# Editing an Antibody Fv Against an Archangium Response Regulator

The target is a response regulator transcription factor from Archangium, possibly a single domain of it.

Target sequence (residues named without a prefix): MPIARLAREAGLTPREASILDALSRGRSHKEVATELGVAYFTVTTHVRNLFLKLGVNNRIDALNAVRRARPQAEVGL

Starting Fv (heavy chain H: and light chain L:, each numbered sequentially): VH: EVQLVESGGGLVQPGGSLRLSCAASGFTFSKYAMHWVRQAPGKGLEWVAYIDAGISDTDYADSVKGRFTISADTSKNTAYLQMNSLRAEDTAVYYCSRMEQDEDDNFYLDYWGQGTLVTVSS VL: DIQMTQSPSSLSASVGDRVTITCRASQAIIKNLAWYQQKPGKAPKLLIYAISNLQSGVPSRFSGSGSGTDFTLTISSLQPEDFATYYCQSSQEGVTFGQGTKVEIK

The two are predicted to dock like this:
Amino acid sequence: MPIARLAREAGLTPREASILDALSRGRSHKEVATELGVAYFTVTTHVRNLFLKLGVNNRIDALNAVRRARPQAEVGL
Amino acid sequence: EVQLVESGGGLVQPGGSLRLSCAASGFTFSKYAMHWVRQAPGKGLEWVAYIDAGISDTDYADSVKGRFTISADTSKNTAYLQMNSLRAEDTAVYYCSRMEQDEDDNFYLDYWGQGTLVTVSS
Amino acid sequence: DIQMTQSPSSLSASVGDRVTITCRASQAIIKNLAWYQQKPGKAPKLLIYAISNLQSGVPSRFSGSGSGTDFTLTISSLQPEDFATYYCQSSQEGVTFGQGTKVEIK
């Protein structure tokens, strides 16, 4: 259920999953950079990489992509 | 060969508007963030705005927030700066530049256009 | 945002001199520090990125160093074509430029 877990199951790295989780809580890229203690453009690089992996170009579509890619173990409800 | 060409500068009255263009060639435009940097006559460089079209991210200097809008058309390899409510202090040469990175996530502006002059005067 | 303060604001030197320009950041910078050269009427040109990495095509008399809040651009033997204004720039928390240092040939 947490976005970070769904993101990892969709094949994102731990850092990418952490960033997507923060975005799901309405954080800006600059706020994420502060939370993670990294430079602003380091966050935007991770966002670009995770968006490429998911085939999207915005955060709403990225969140929808990881929610739609539910783990197979949860598909039988 | 990477090239960036700015256009759209000119003379405009205070309160007026201009749209600047930055036409890019020689690289995959959507893989890079683009920046606008301006320089008032006899003054230093001032960062203005940034766009990463691939992730729908933008940012602005406080001095231009609410008045300027950066955008891009990746199909035309072009970035734009829409400048509204122009003031005398916006008079400057406006450069566009490409942001490159190294493998250690260090970021820098490796290519610059020739600049386009915006003059805001009565 | 990080503020970048350069010193000196200007200097005069002779051909062959060693020239040193400093840049001080208001907060510590890990490695996101670059230097640019700008000649009158021209666009800025990248010289150095990541504190000390020389951009392709830049003469080896240019070098960069520093850590924390203090950074230095050095020209080991000033040439007539090095008459220009030099800017430091941080990308640590967005893009911020120093105010510039004008180098004049005596």

All structures, and all judgments of how an edit affects binding, are computed rather than measured.

## 1. H:I55→W and H:D57→W

In CDR-H2, H:I55 rests against the target's T44, V47, R48 and F51, while H:D57 hydrogen-bonds to H29 and Y40. With both replaced by tryptophan, predicted affinity is greatly diminished versus the starting design, which remains the incumbent. No reliable pose emerges. Two large rings may simply overfill the site.

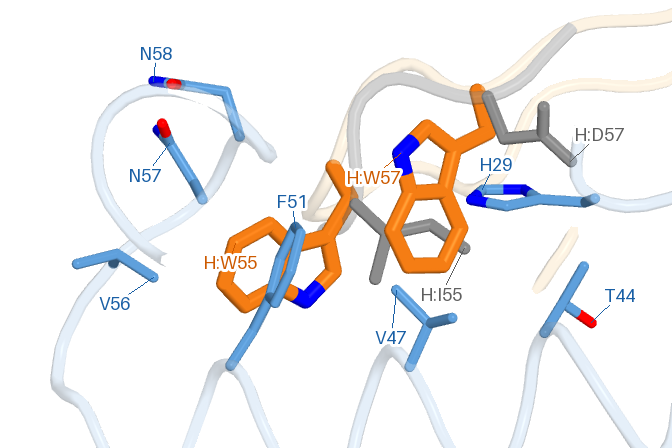
H:I55→W and H:D57→W laid onto the earlier pose near H29, T44, V47 and F51, with old side chains gray, new ones orange and target residues blue. Each close-up shows one of several predicted models, with close polar atoms joined by dashes; the description keeps to bonds found in a majority of the models.

## 2. L:Q92→F and L:V95→W

In CDR-L3, L:Q92 grazes A39 and Y40, and L:V95 sits against F41. This candidate is predicted to bind far worse. It cannot be placed with confidence, so crowding around F41 is only a conjecture.

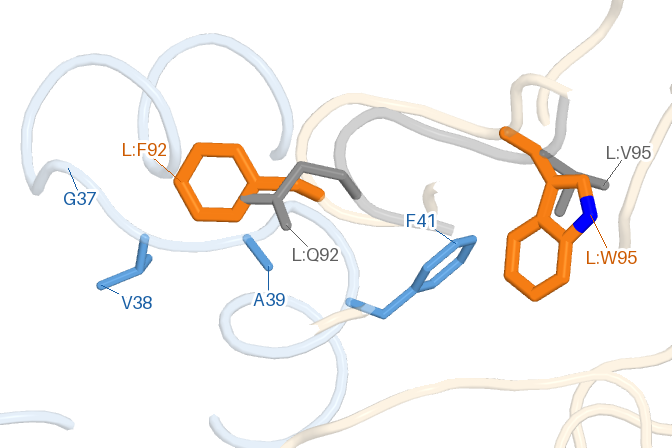
L:Q92→F and L:V95→W near V38, A39 and F41.

## 3. H:D105→F and H:F107→M

In CDR-H3, H:D105 just reaches T42, and H:F107 lies against F41 and T42. The expected effect of the pair is much weaker binding. There is no dependable pose to inspect, but losing a flat ring beside F41 may contribute.

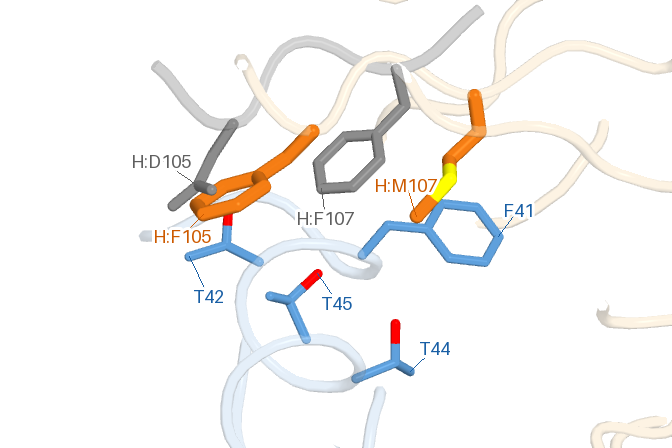
H:D105→F and H:F107→M near F41, T42 and T45.

## 4. H:D59→G and L:G94→L

H:D59 in CDR-H2 forms a salt bridge with K30, and L:G94 in CDR-L3 brushes Y40 and F41. Together the edits decrease predicted affinity. The binder adopts a different pose, with H:G59 making no lasting contact and L:L94 skimming A39, F41 and T42. Such light contact probably cannot repay a lost charge pair.

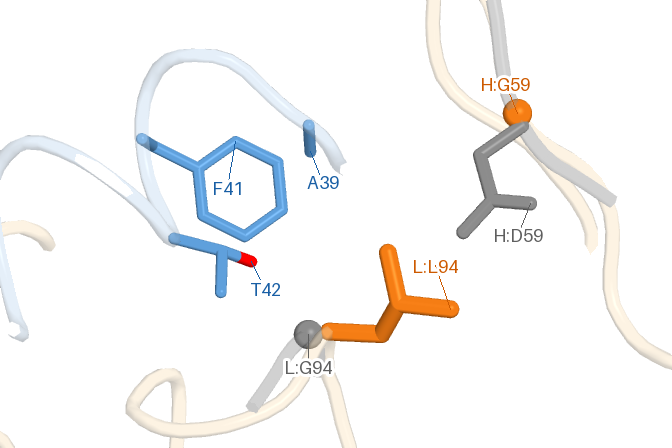
H:D59→G and L:G94→L with A39, F41 and T42, the old binder laid onto the new pose.

## 5. H:D52→R and L:S91→R

H:D52 in CDR-H2 makes a salt bridge with R48, and L:S91 in CDR-L3 lightly touches F41. When both become arginine, binding is predicted to weaken sharply, and no trustworthy pose results. Repulsion from R48 and a bulky charge beside nonpolar F41 are both plausible causes.

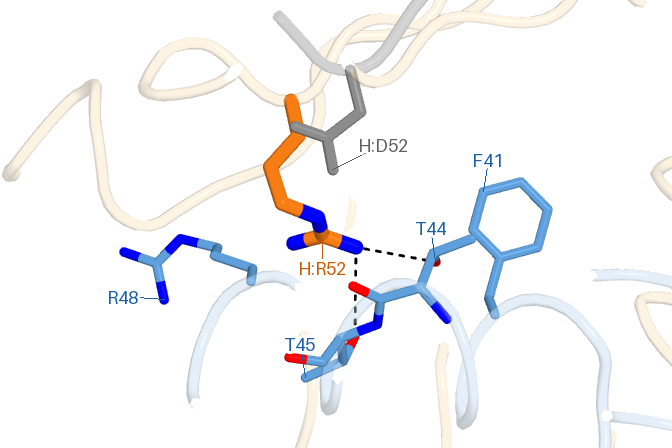
H:D52→R near T44, T45 and R48.

## 6. H:D57→E and H:D105→W

H:D57 leans on H29 and hydrogen-bonds to it and Y40, while H:D105 scarcely meets T42. With the incumbent as the baseline, the edits raise predicted affinity, and both are carried forward.

H:E57 keeps the aspartate's contacts with a side chain one carbon longer. H:W105 covers T42, T45 and H46, and H:Y50 gains a hydrogen bond to Y40. The broad indole plausibly buries more helical surface, although neither edit is tested alone.

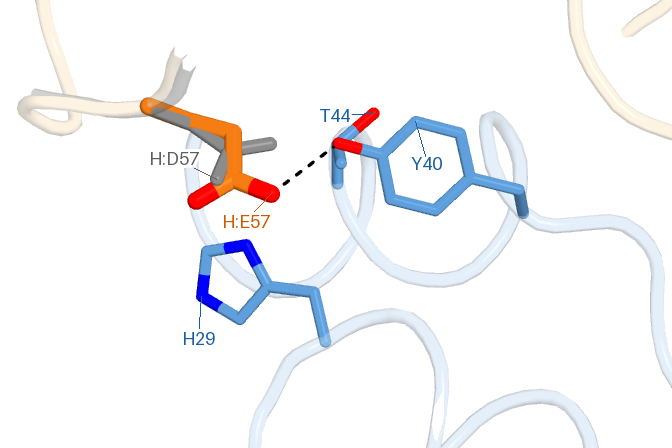
H:D57→E near H29, Y40 and T44.

## 7. H:S56→G and H:E57→F

In CDR-H2, H:S56 hydrogen-bonds to the backbone of target N57, and H:E57 to H29 and Y40. Predicted affinity is greatly diminished versus the incumbent.

H:G56 disengages, while H:F57 lies against H29, V47 and F51. L:Q92 gains a backbone bond with Y40, but H:I55 leaves T44 and V47, and H:Q101 loses its bond to T45. The new packing seems a poor exchange for the polar network.

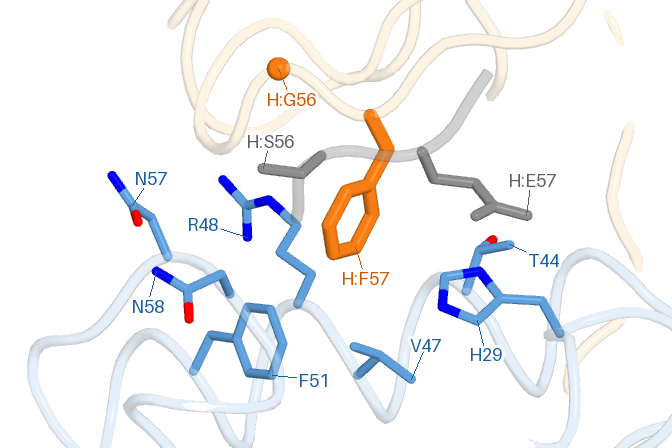
H:S56→G and H:E57→F near H29, V47, F51 and N57.

## 8. H:G54→Q and L:V95→M

H:G54 in CDR-H2 skims F51, V56 and N57, and L:V95 contacts F41. This candidate is predicted to bind about as well as the incumbent, which stays.

H:Q54 settles against R48, L:M95 maintains the F41 contact, and H:Y50 loses its bond to Y40. Flexible, nonpolar methionine may stand in for valine, or gains and losses may cancel.

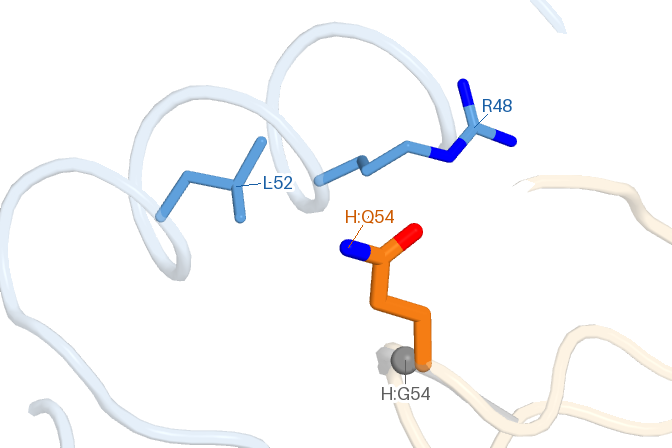
H:G54→Q near target R48 and L52.

## 9. H:S56→G and H:W105→D

H:S56 bonds to the N57 backbone, and H:W105 spans T42, T45 and H46. The expected effect of these edits is weaker binding.

The glycine holds no stable contact, and the aspartate retains only T42. H:Y50 switches its hydrogen bond from Y40 to T44. Both the missing hydroxyl and the smaller packing surface could account for the decline.

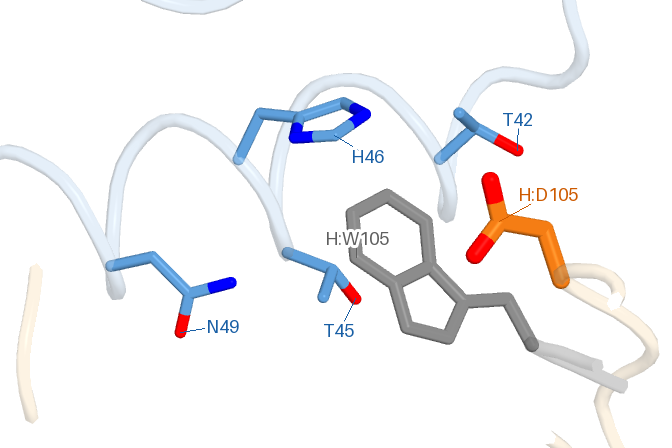
H:W105→D near T42, T45 and H46.

## 10. H:F107→H and L:I30→G

H:F107 presses against F41 and T42, whereas L:I30 in CDR-L1 has no persistent target contact. The pair increases the binder's predicted affinity, making this candidate the incumbent.

H:H107 stays against F41 and hydrogen-bonds to T45, while L:G30 remains unengaged. L:Q92 gains a backbone-to-backbone bond with Y40, and H:H35 leaves F41. Histidine probably suits this mixed surface by offering a ring with polar nitrogens. The contacts do not reveal what L:G30 contributes.

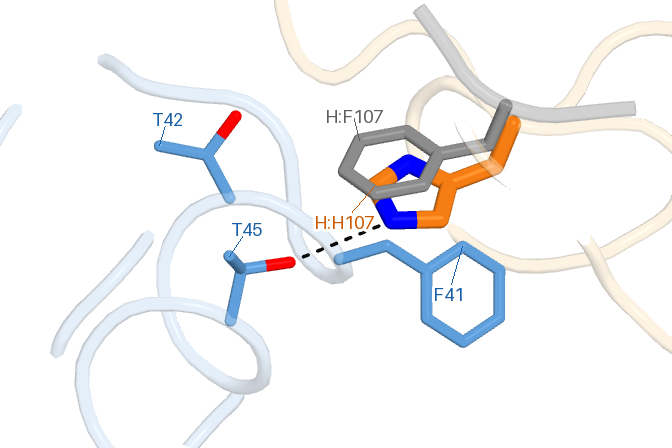
H:F107→H near F41, T42 and T45.

## 11. L:N32→D and L:E93→W

L:N32 in CDR-L1 grazes A39, and L:E93 in CDR-L3 grazes Y40. When these edits are applied, binding is expected to weaken greatly.

L:D32 still just reaches A39, L:W93 brushes K30, V38 and Y40, and the H:S30 backbone gains a bond to R48. These contacts do not explain so large a loss.

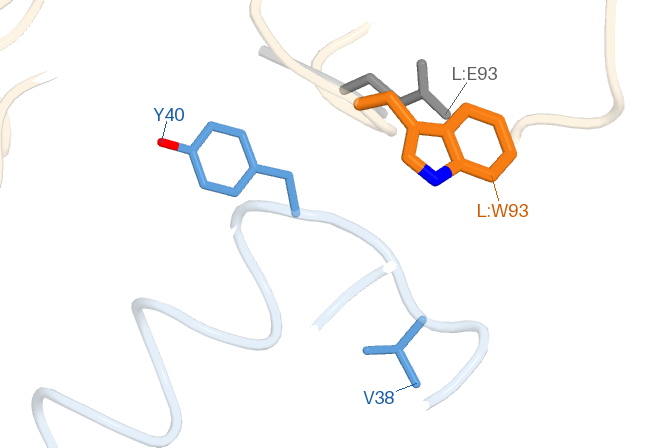
L:E93→W near V38 and Y40.

## 12. H:D59→N and L:G94→S

H:D59 pairs with K30, and L:G94 sits at the fringe of Y40 and F41. For this candidate, the modelled interface binds far worse.

H:N59 loses hold of the target, and L:S94 only skims F41. Asparagine resembles aspartate in shape but is neutral, suggesting that the charge matters. The light-chain loop may also need glycine's backbone freedom.

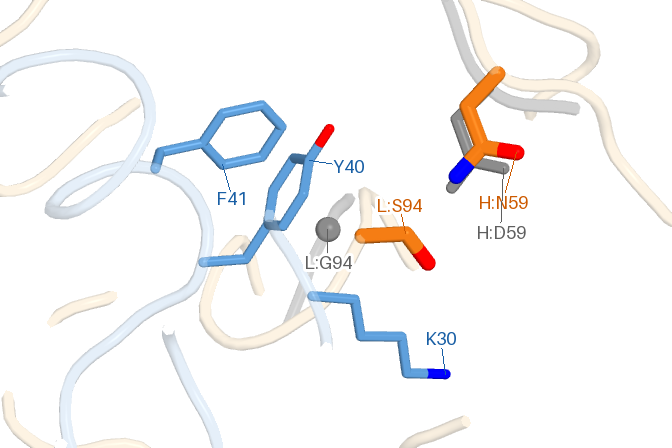
H:D59→N and L:G94→S near K30, Y40 and F41.

## 13. H:W105→S and H:H107→V

H:W105 covers T42, T45 and H46, while H:H107 contacts F41 and bonds to T45. The expected effect of shrinking both is much weaker binding.

H:S105 now hydrogen-bonds to T45, and H:V107 still meets F41. With those two interactions still supplied, the lost ring surface is a likely cause.

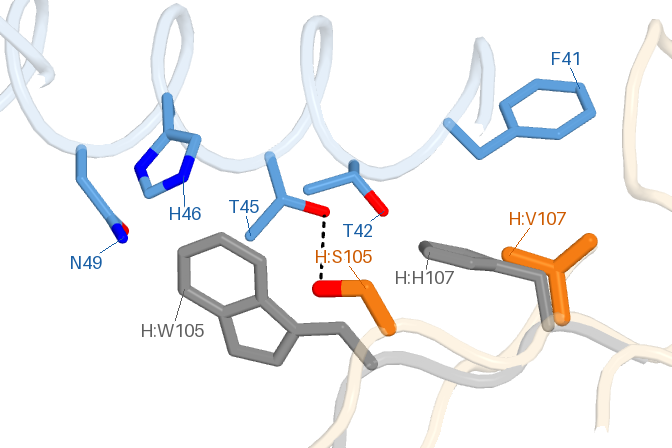
H:W105→S and H:H107→V near F41, T42, T45 and H46.

## 14. L:S91→R and L:G94→A

In the incumbent, L:S91 nestles against F41, and L:G94 lightly touches Y40 and F41. The edits sharply decrease predicted affinity.

L:R91 only grazes the two rings, and L:A94 has no lasting contact. L:E93 gains packing with K30 and Y40, but H:Y50 and H:M99 both leave F41, and H:H107 loses its T45 bond. Added bulk appears to disrupt the pocket the two chains form around F41.

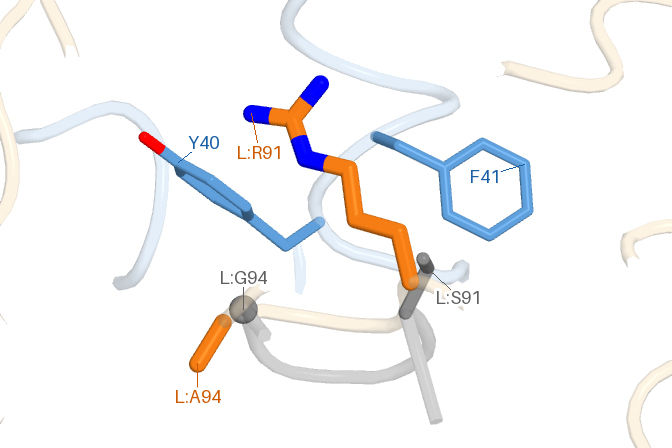
L:S91→R and L:G94→A near Y40 and F41.

## 15. H:D59→G and L:E93→Y

H:D59 supplies the K30 salt bridge, and L:E93 makes marginal contact with Y40. Against the incumbent baseline, the pair lowers predicted affinity by a wide margin.

The bridge disappears, and L:Y93 merely brushes K30 and Y40. H:H35 regains F41, but L:S91 leaves it and H:E57 loses its Y40 bond. Removing two acids near K30 may be the main cost.

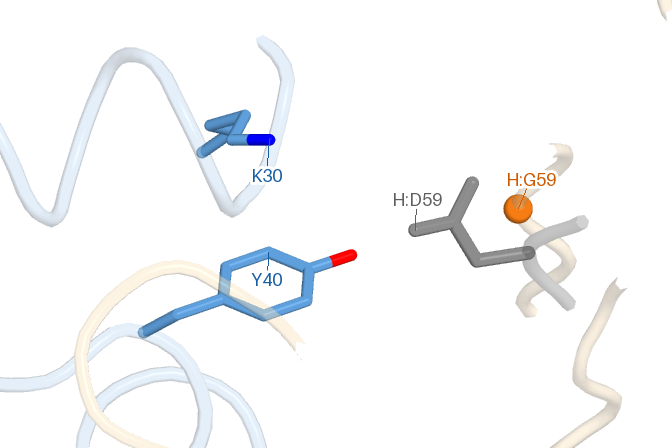
H:D59→G near K30 and Y40.

## 16. H:G54→R and L:N32→Q

H:G54 skirts R48, F51, V56 and N57, and L:N32 hardly reaches A39. Predicted affinity is improved over the incumbent, and both edits are kept.

The longer L:Q32 rests on A39. H:R54 lies against R48 despite their like charges, H:Q101 gains a hydrogen bond to R48, and H:Y50 loses its bond to Y40. The added contacts may outweigh the repulsion, but the gain cannot be assigned to either edit.

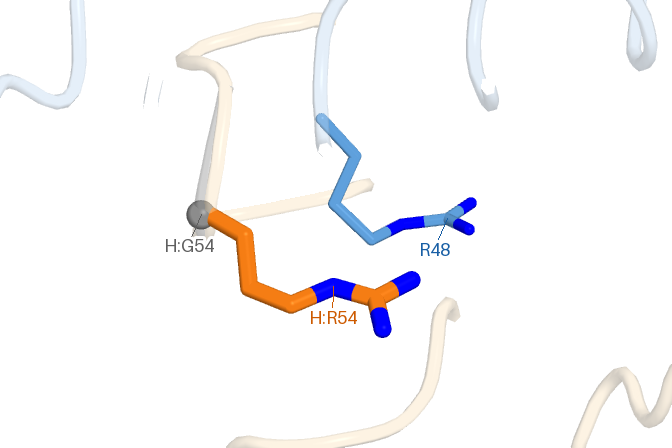
H:G54→R beside R48.

## 17. H:S56→G and H:E57→S

H:S56 now bonds to the N57 backbone through both its side chain and its backbone, while H:E57 links H29 and Y40. When both are shortened, binding is predicted to weaken severely.

H:G56 only grazes N57, and H:S57 keeps just the H29 bond. H:Y50 comes off Y40, and H:D59 loses its salt bridge, suggesting that the CDR-H2 contacts support one another.

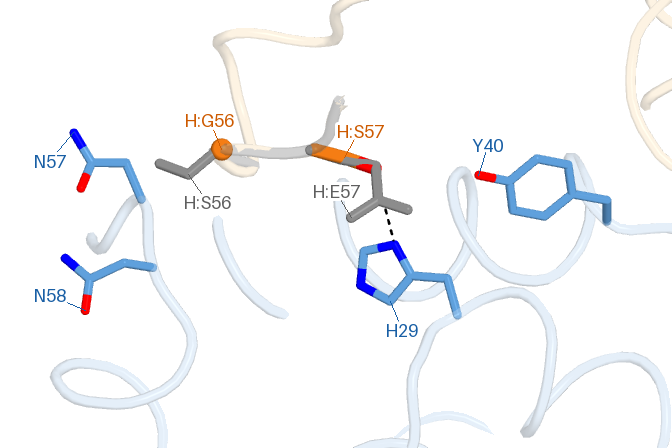
H:S56→G and H:E57→S near H29, Y40 and N57.

## The final design and what the target favors

Candidate 16 is the best overall and is predicted to bind far better than the start. It carries H:G54→R, H:D57→E, H:D105→W, H:F107→H, L:I30→G and L:N32→Q.

Final sequence: VH: EVQLVESGGGLVQPGGSLRLSCAASGFTFSKYAMHWVRQAPGKGLEWVAYIDARISETDYADSVKGRFTISADTSKNTAYLQMNSLRAEDTAVYYCSRMEQDEDWNHYLDYWGQGTLVTVSS VL: DIQMTQSPSSLSASVGDRVTITCRASQAIGKQLAWYQQKPGKAPKLLIYAISNLQSGVPSRFSGSGSGTDFTLTISSLQPEDFATYYCQSSQEGVTFGQGTKVEIK

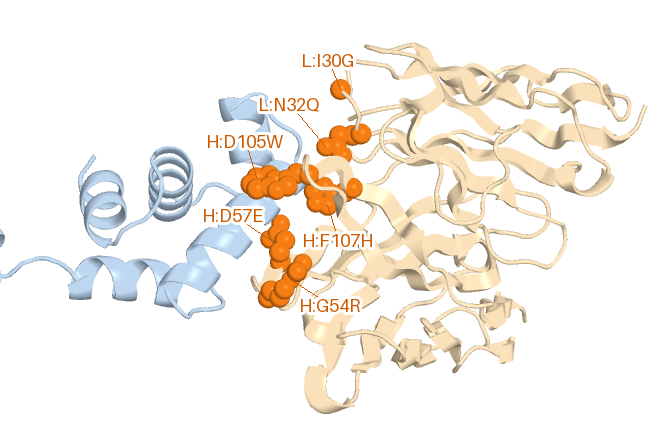
The final complex, with the target pale blue, the binder pale orange and side chains that differ from the start as orange spheres.

Because the edits come in pairs, preferences at single positions are inferences. The predictions favor a close-fitting pocket around F41, built from H:Y50, H:M99, H:H107, L:S91 and L:V95. Beside it, they favor a broad aromatic at H:105, a hydrogen-bonding ring at H:107, and glutamines at L:32 and L:92 against A39.

In CDR-H2, they favor acids at H:52 and H:59 facing R48 and K30, glutamate at H:57 for H29 and Y40, serine at H:56 for the N57 backbone, and nonpolar isoleucine at H:55. A long polar side chain at H:54 appears tolerated against R48.

They disfavor removing those acids or the serine, shrinking the CDR-H3 rings, placing large aromatics at H:55, H:57, L:92, L:93 or L:95, putting arginine at L:91, and replacing L:G94.